Designing a nanobody against a helix-turn-helix regulator

The target is a helix-turn-helix transcriptional regulator from Bacillota, possibly just one domain of it. Its site combines helices and the neighbouring loops, with a mix of aromatic, aliphatic and polar side chains.

Target: MKPRTWLKDYRSHFNYTQNDMAELLGIAVTTYASYEQGHRTPKVSSAKRYAQKMNINWSYFFTDDVRISYHNNKKEVTA

Starting nanobody: QVQLVESGGGLVQAGGSLTLSCVASGRTDILNAMGWFRQAPGKEREFVAAIALIGGRTNYADSVKGRFTISRDDAKNTVYLQMNSLKPEETAVYYCAAARNPTTSPPREEYDYWGQGTQVTVSS

The two are predicted to dock like this:
Amino acid sequence: MKPRTWLKDYRSHFNYTQNDMAELLGIAVTTYASYEQGHRTPKVSSAKRYAQKMNINWSYFFTDDVRISYHNNKKEVTA
Amino acid sequence: QVQLVESGGGLVQAGGSLTLSCVASGRTDILNAMGWFRQAPGKEREFVAAIALIGGRTNYADSVKGRFTISRDDAKNTVYLQMNSLKPEETAVYYCAAARNPTTSPPREEYDYWGQGTQVTVSS
Repeated sequence: MKPRTWLKDYRSHFNYTQNDMAELLGIAVTTYASYEQGHRTPKVSSAKRYAQKMNINWSYFFTDDVRISYHNNKKEVTA
Repeated sequence: QVQLVESGGGLVQAGGSLTLSCVASGRTDILNAMGWFRQAPGKEREFVAAIALIGGRTNYADSVKGRFTISRDDAKNTVYLQMNSLKPEETAVYYCAAARNPTTSPPREEYDYWGQGTQVTVSS
């Protein structure tokens, strides 16, 4: 299972804990942790809701090796 | 759509206190930060304070640190600005702002939604 490092990129940039991410997405912290660790993958419908709350592209949940960085308040994404 | 409505502005004597409120309505589930800017006549809109709605991280302009406090209600759709020890140079229109990202940074470009403003006048 490949961890979703871009989830950690997002929450680290905004100083969020995994609990903060779980609150943001409206899910259990154990469910969030499983998404971040790559043990579970959300359904497309759920990923779209989460992406809307995070202001990101929902396809990142299904794309390998995505990284997110913020430079001068601009989001930079590599995949 | 998101709408922001400020209240609590008015006239106050120098050294006095005032509390501003901003209520968010509409699609508030996408908001992750709220804050306050102010604009004095003939000046650019400047950052005052902001709060991330989850986790509660705050940031303040240096000119207001220790005198102003930003806070939010438990439902996260209302933020408050408690202003103490007000100075005449703080006379301005105060604008509520909100962002989809949990930013507390000063640049106004980080904020996606804006209120109509509320006038604060601090008399000598």

Numbering is sequential along each chain, not by an antibody scheme. All structures and binding outcomes here are computed, not measured.

At the start, binder Ile54 in CDR2 lies against target Tyr16, Asp20, Glu23 and Leu24, while CDR3 meets target Phe14 and Asn55. Each design mutates the template, the best sequence so far, which stays in place unless a variant beats it.

Here's what G55T/R57P in CDR2 does to this binder: it sharply lowers predicted affinity. Binder Gly55 grazes target Asp20, and binder Arg57 hydrogen-bonds to the target's Phe14 backbone. Proline cannot donate that bond, but the variant has no reliable pose and neither mutation can be singled out.

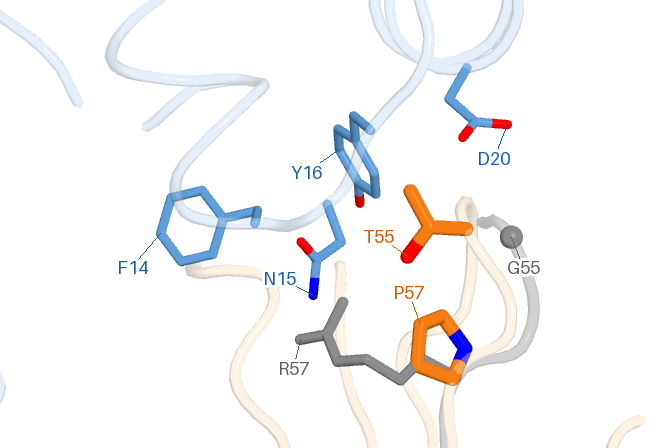
G55T/R57P laid onto the template's pose near target Phe14, Asn15, Tyr16 and Asp20, with old side chains gray, new ones orange and target residues blue. These views use one predicted model apiece and draw its polar contacts as dashes; the discussion ignores those that don't recur across predictions.

The S105N variant's modelled grip is looser than before. Binder Ser105 in CDR3 only brushes target Asn73, and the variant cannot be placed with confidence, so the contacts leave the loss unexplained.

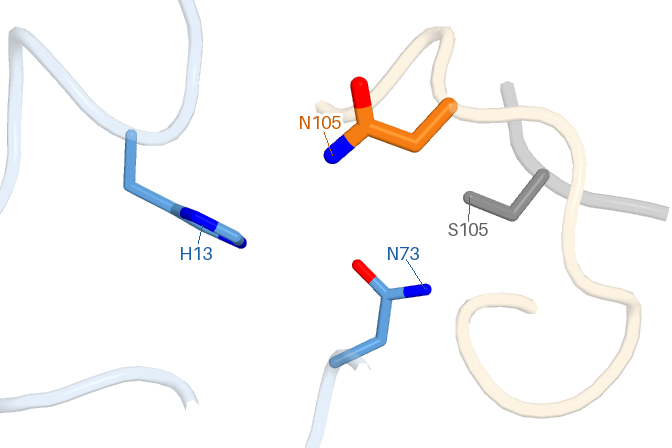
S105N with target His13 and Asn73.

G55I is expected to improve binding greatly. Where glycine offered almost nothing, binder Ile55 lies against target Tyr16, Asp20, Glu23 and Leu24, probably burying their nonpolar portions. The pose shifts: binder Ile54 cedes most of that patch and meets target Lys53, while binder Arg57 gains a hydrogen bond to the target's Asn15 backbone and a salt bridge to its Asp20. This becomes the template.

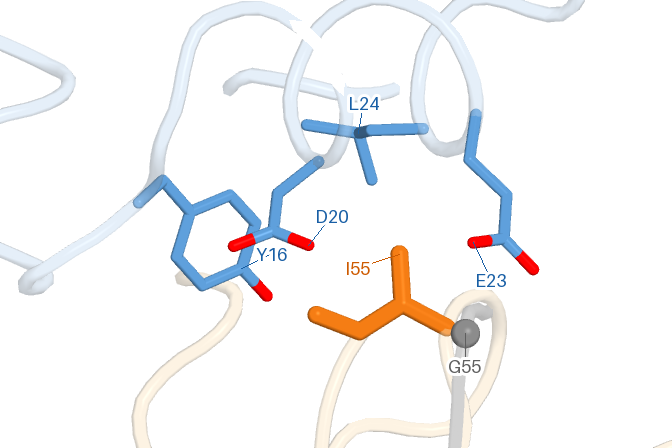
G55I with target Tyr16, Asp20, Glu23 and Leu24, the old binder laid onto the new pose.

A52L in CDR2 lowers predicted affinity steeply. Leucine presses on target Tyr16, which alanine only skims, but binder Pro102 loses its backbone hydrogen bond to that tyrosine and binder Ile54 leaves target Lys53. The extra bulk may crowd better contacts out.

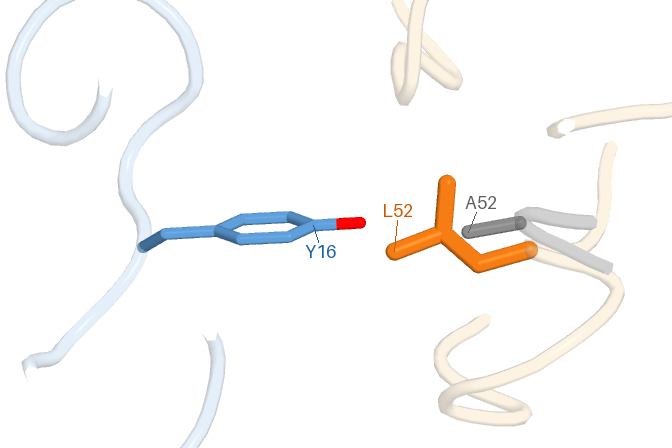
A52L beside target Tyr16.

With R57L, the modelled grip is much looser, and no dependable pose emerges. Leucine can neither hydrogen-bond to the target's Asn15 backbone nor pair with its Asp20, suggesting that arginine's charged tip matters.

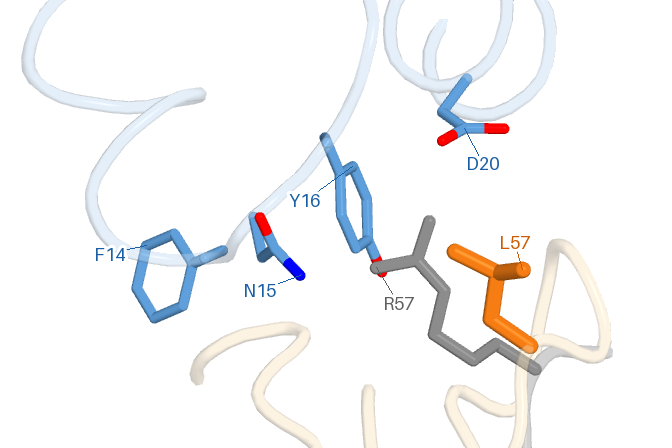
R57L with target Phe14, Asn15, Tyr16 and Asp20.

I30S is expected to leave binding about as is. Neither side chain at this CDR1 position touches the target consistently, which probably explains the indifference.

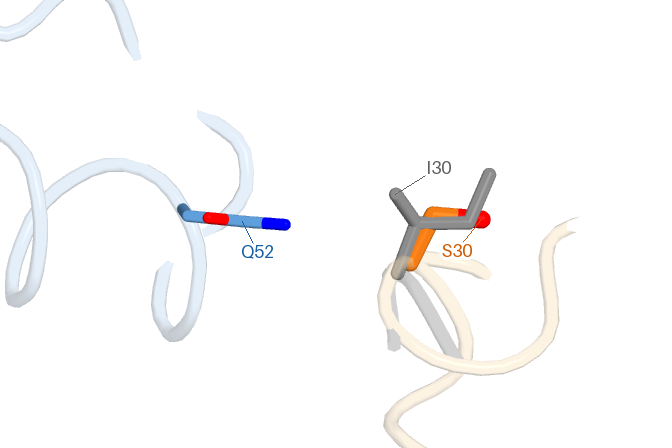
I30S with target Gln52.

Here's what I55G/N101L does: it greatly lowers predicted affinity. It strips away the helpful isoleucine and replaces CDR3's Asn101, which contacts target Phe14 and hydrogen-bonds to target Asn55. The pose becomes uncertain, and leucine's own share of the loss is unknown.

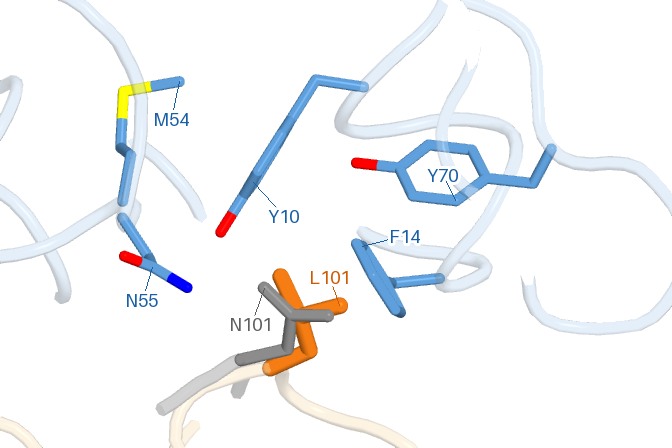
N101L with target Tyr10, Phe14, Met54, Asn55 and Tyr70.

The R57K/N101W variant's modelled grip is tighter than before. Binder Lys57 preserves arginine's hydrogen bond and salt bridge. Binder Trp101 gives up the hydrogen bond to target Asn55, but nestles against target Tyr10, Phe14, Asn55 and Tyr70 and bonds to the Tyr70 backbone. An indole suits such aromatic surroundings, although its effect is not isolated from the lysine's. Both mutations enter the template.

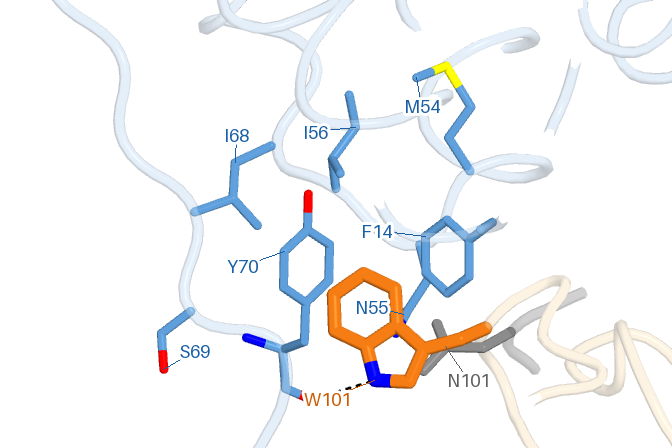
N101W with target Phe14, Asn55, Ile68, Tyr70 and their neighbours.

R100K/E110D in CDR3 should leave binding roughly unchanged. Binder Lys100 rests against target Asn55 as arginine does. The shorter Asp110 loses glutamate's hydrogen bond to target His13 and its contact with target His71, so these appear dispensable here.

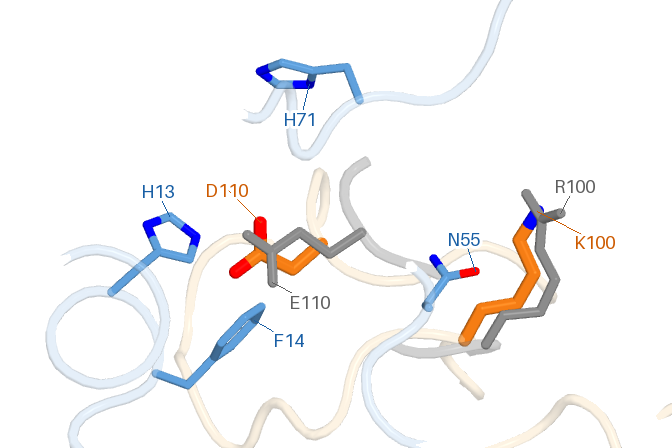
R100K/E110D with target His13, Phe14, Asn55 and His71.

I54E/W101M lowers predicted affinity by a wide margin. Binder Glu54 stays on target Leu24 and forms a salt bridge with target Lys53. Binder Met101 keeps target Tyr10, Phe14 and Asn55 and reaches Val77, but loses Tyr70 entirely. The pose shifts, and binder Arg100 and Pro102 each lose a contact. A charge beside leucine, the missing indole, or both could be responsible.

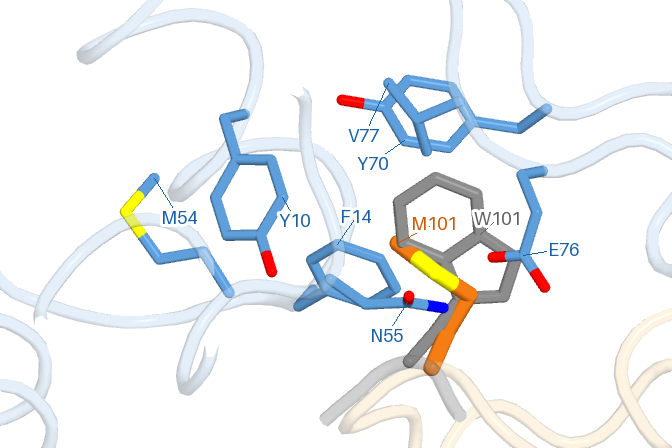
W101M with target Tyr10, Phe14, Asn55, Tyr70, Val77 and their neighbours.

For I54L/I55R, the modelled grip is far looser, with no trustworthy pose. The template's isoleucines both meet target Leu24. Arginine might seem a match for target Asp20 and Glu23, but may fit poorly where isoleucine sits; the reshaped side chain at binder position 54 could also contribute.

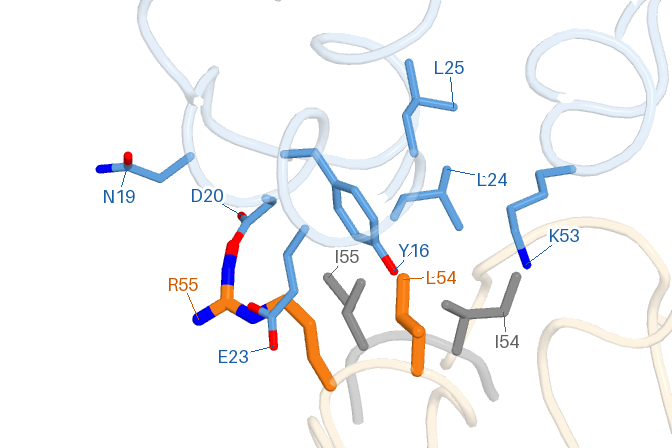
I54L/I55R with target Tyr16, Asp20, Glu23, Leu24, Lys53 and their neighbours.

Y111P is expected to weaken binding. Binder Tyr111 has no lasting target contact, and proline just grazes target Asn72. Yet binder Thr104 and Arg108 gain contacts with target Phe14 and His13 respectively, while binder Pro102 loses its bond to target Tyr16 and its contact with Leu24, and binder Ile54 leaves target Lys53. Proline's constrained backbone may reshape CDR3.

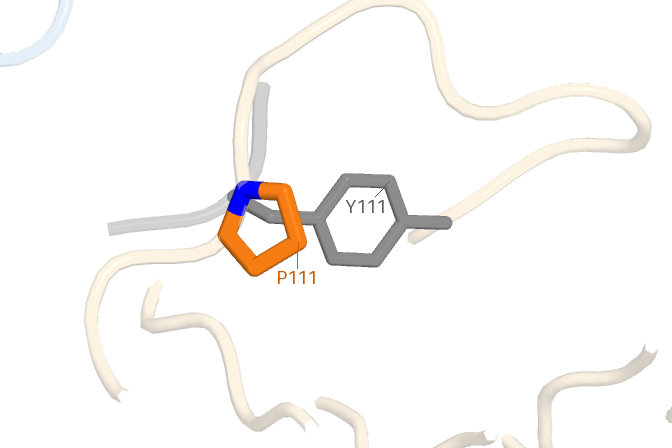
Y111P, with no target residue close enough to draw.

Here's what S105N does on the current template: it raises predicted affinity. Serine makes no consistent contact, whereas the longer asparagine hydrogen-bonds to the target's His13 backbone. Binder Asn32 and Lys57 also settle against target Lys53 and Asn15 respectively, though binder Pro102 lies less closely on target Tyr16. The same mutation hurt the starting design, so the intervening changes presumably bring this bond within reach. It joins the template.

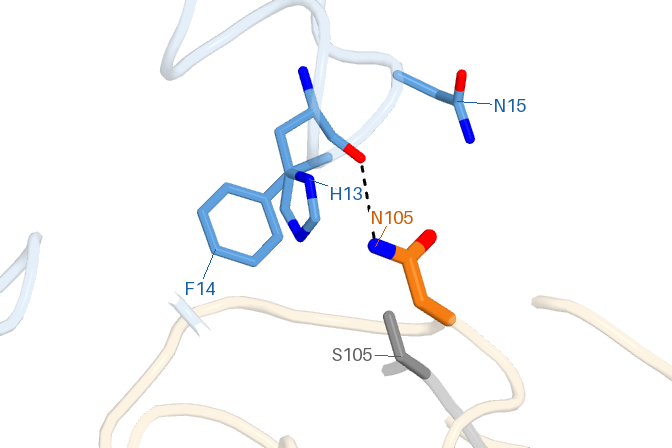
S105N with target His13, Phe14 and Asn15.

The T103Q variant's modelled grip is much looser than before. Both side chains at this CDR3 position lie against target Phe14. Binder Lys57 regains a salt bridge to target Asp20, but binder Asn32, Lys57 and Arg100 lose close contact with target Lys53, Asn15 and Asn55 respectively. Compact, branched threonine may support the loop better, though the contacts hardly explain so large a drop.

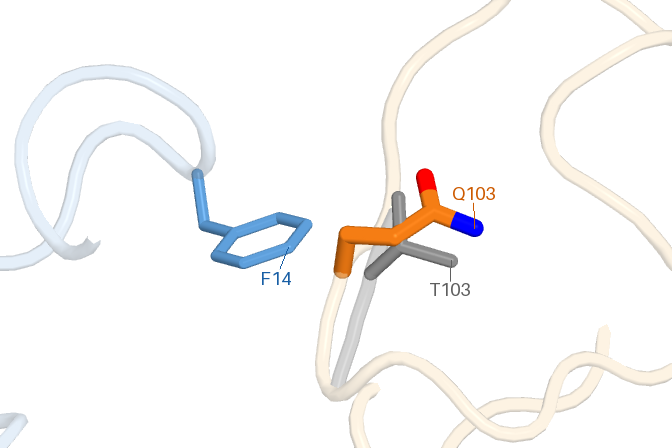
T103Q beside target Phe14.

K57P is expected to weaken binding. Lysine hydrogen-bonds to the target's Asn15 backbone and lies along Asn15 and Tyr16; proline merely skims Tyr16. Despite some new CDR3 contacts, binder Asn32 and Ile54 slip from close contact with target Lys53. As with leucine, the missing hydrogen-bond donor is a likely cause.

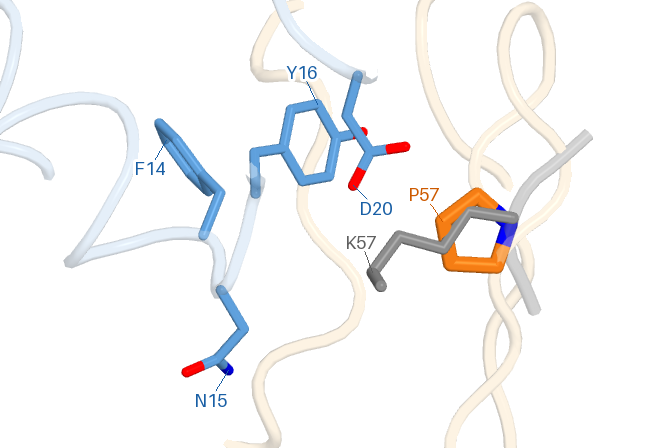
K57P with target Phe14, Asn15, Tyr16 and Asp20.

R100N/P102D lowers predicted affinity severely. Binder Asn100 scarcely reaches target Asn55. Binder Asp102 adds a hydrogen bond to target Tyr16 but abandons proline's contacts with target Tyr10 and Phe14, and binder Asn32 and Ile54 let go of target Lys53. A carboxylate plausibly suits this nonpolar spot badly, though the mutations are not separated.

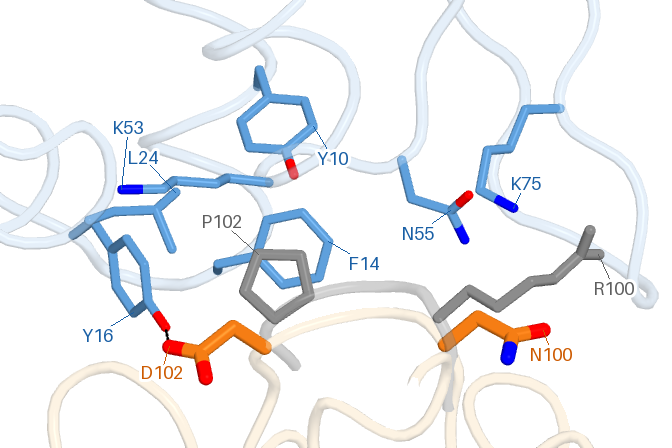
R100N/P102D with target Tyr10, Phe14, Tyr16, Leu24, Lys53, Asn55 and Lys75.

With R100S, the modelled grip is about as tight as before. Serine still rests against target Asn55, so neither length nor charge seems necessary. That tolerance points toward P102D as the likelier culprit in the previous design.

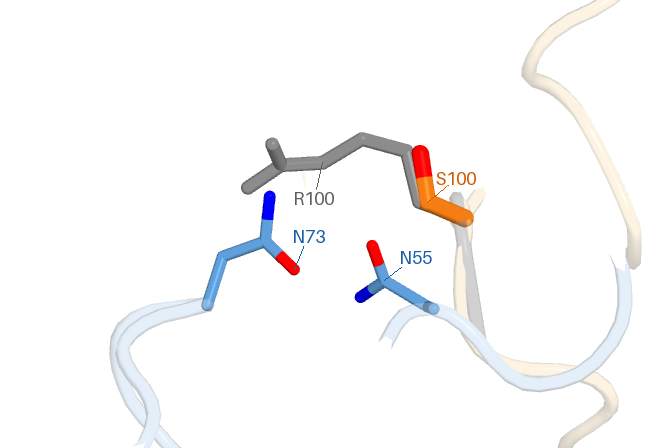
R100S with target Asn55 and Asn73.

The best design carries G55I/R57K/N101W/S105N. It has a confidently modelled interface and is predicted to bind far better than the start.

Final nanobody: QVQLVESGGGLVQAGGSLTLSCVASGRTDILNAMGWFRQAPGKEREFVAAIALIIGKTNYADSVKGRFTISRDDAKNTVYLQMNSLKPEETAVYYCAAARWPTTNPPREEYDYWGQGTQVTVSS

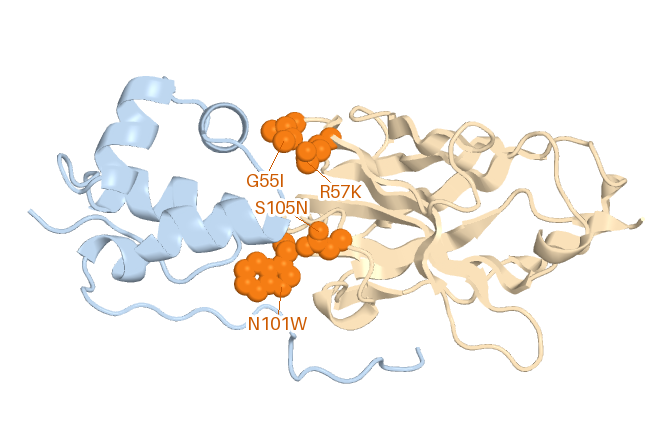
The final complex, with the target pale blue, the binder pale orange and side chains that differ from the start as orange spheres.

The predictions favor a binder that covers the target's nonpolar patches and hydrogen-bonds to its exposed backbone. In CDR2, they favor isoleucine at 55 against target Tyr16, Asp20, Glu23 and Leu24, with isoleucine at 54 beside target Leu24 and Lys53. Binder position 57 does best with a long, positive donor, lysine or arginine, reaching the target's Asn15 backbone.

In CDR3, they favor tryptophan at 101 and proline at 102 against the aromatic patch around target Tyr10 and Phe14, with the tryptophan extending to target Tyr70. Threonine is preferred at 103, and asparagine at 105 helps once the other mutations are present. Binder positions 30, 100 and 110 tolerate some change.

The models disfavor leucine at binder position 52, leucine or proline at 57, glutamine at 103 and proline at 111. New charges at 54, 55 or 102 also look risky, although each is tested only alongside another mutation.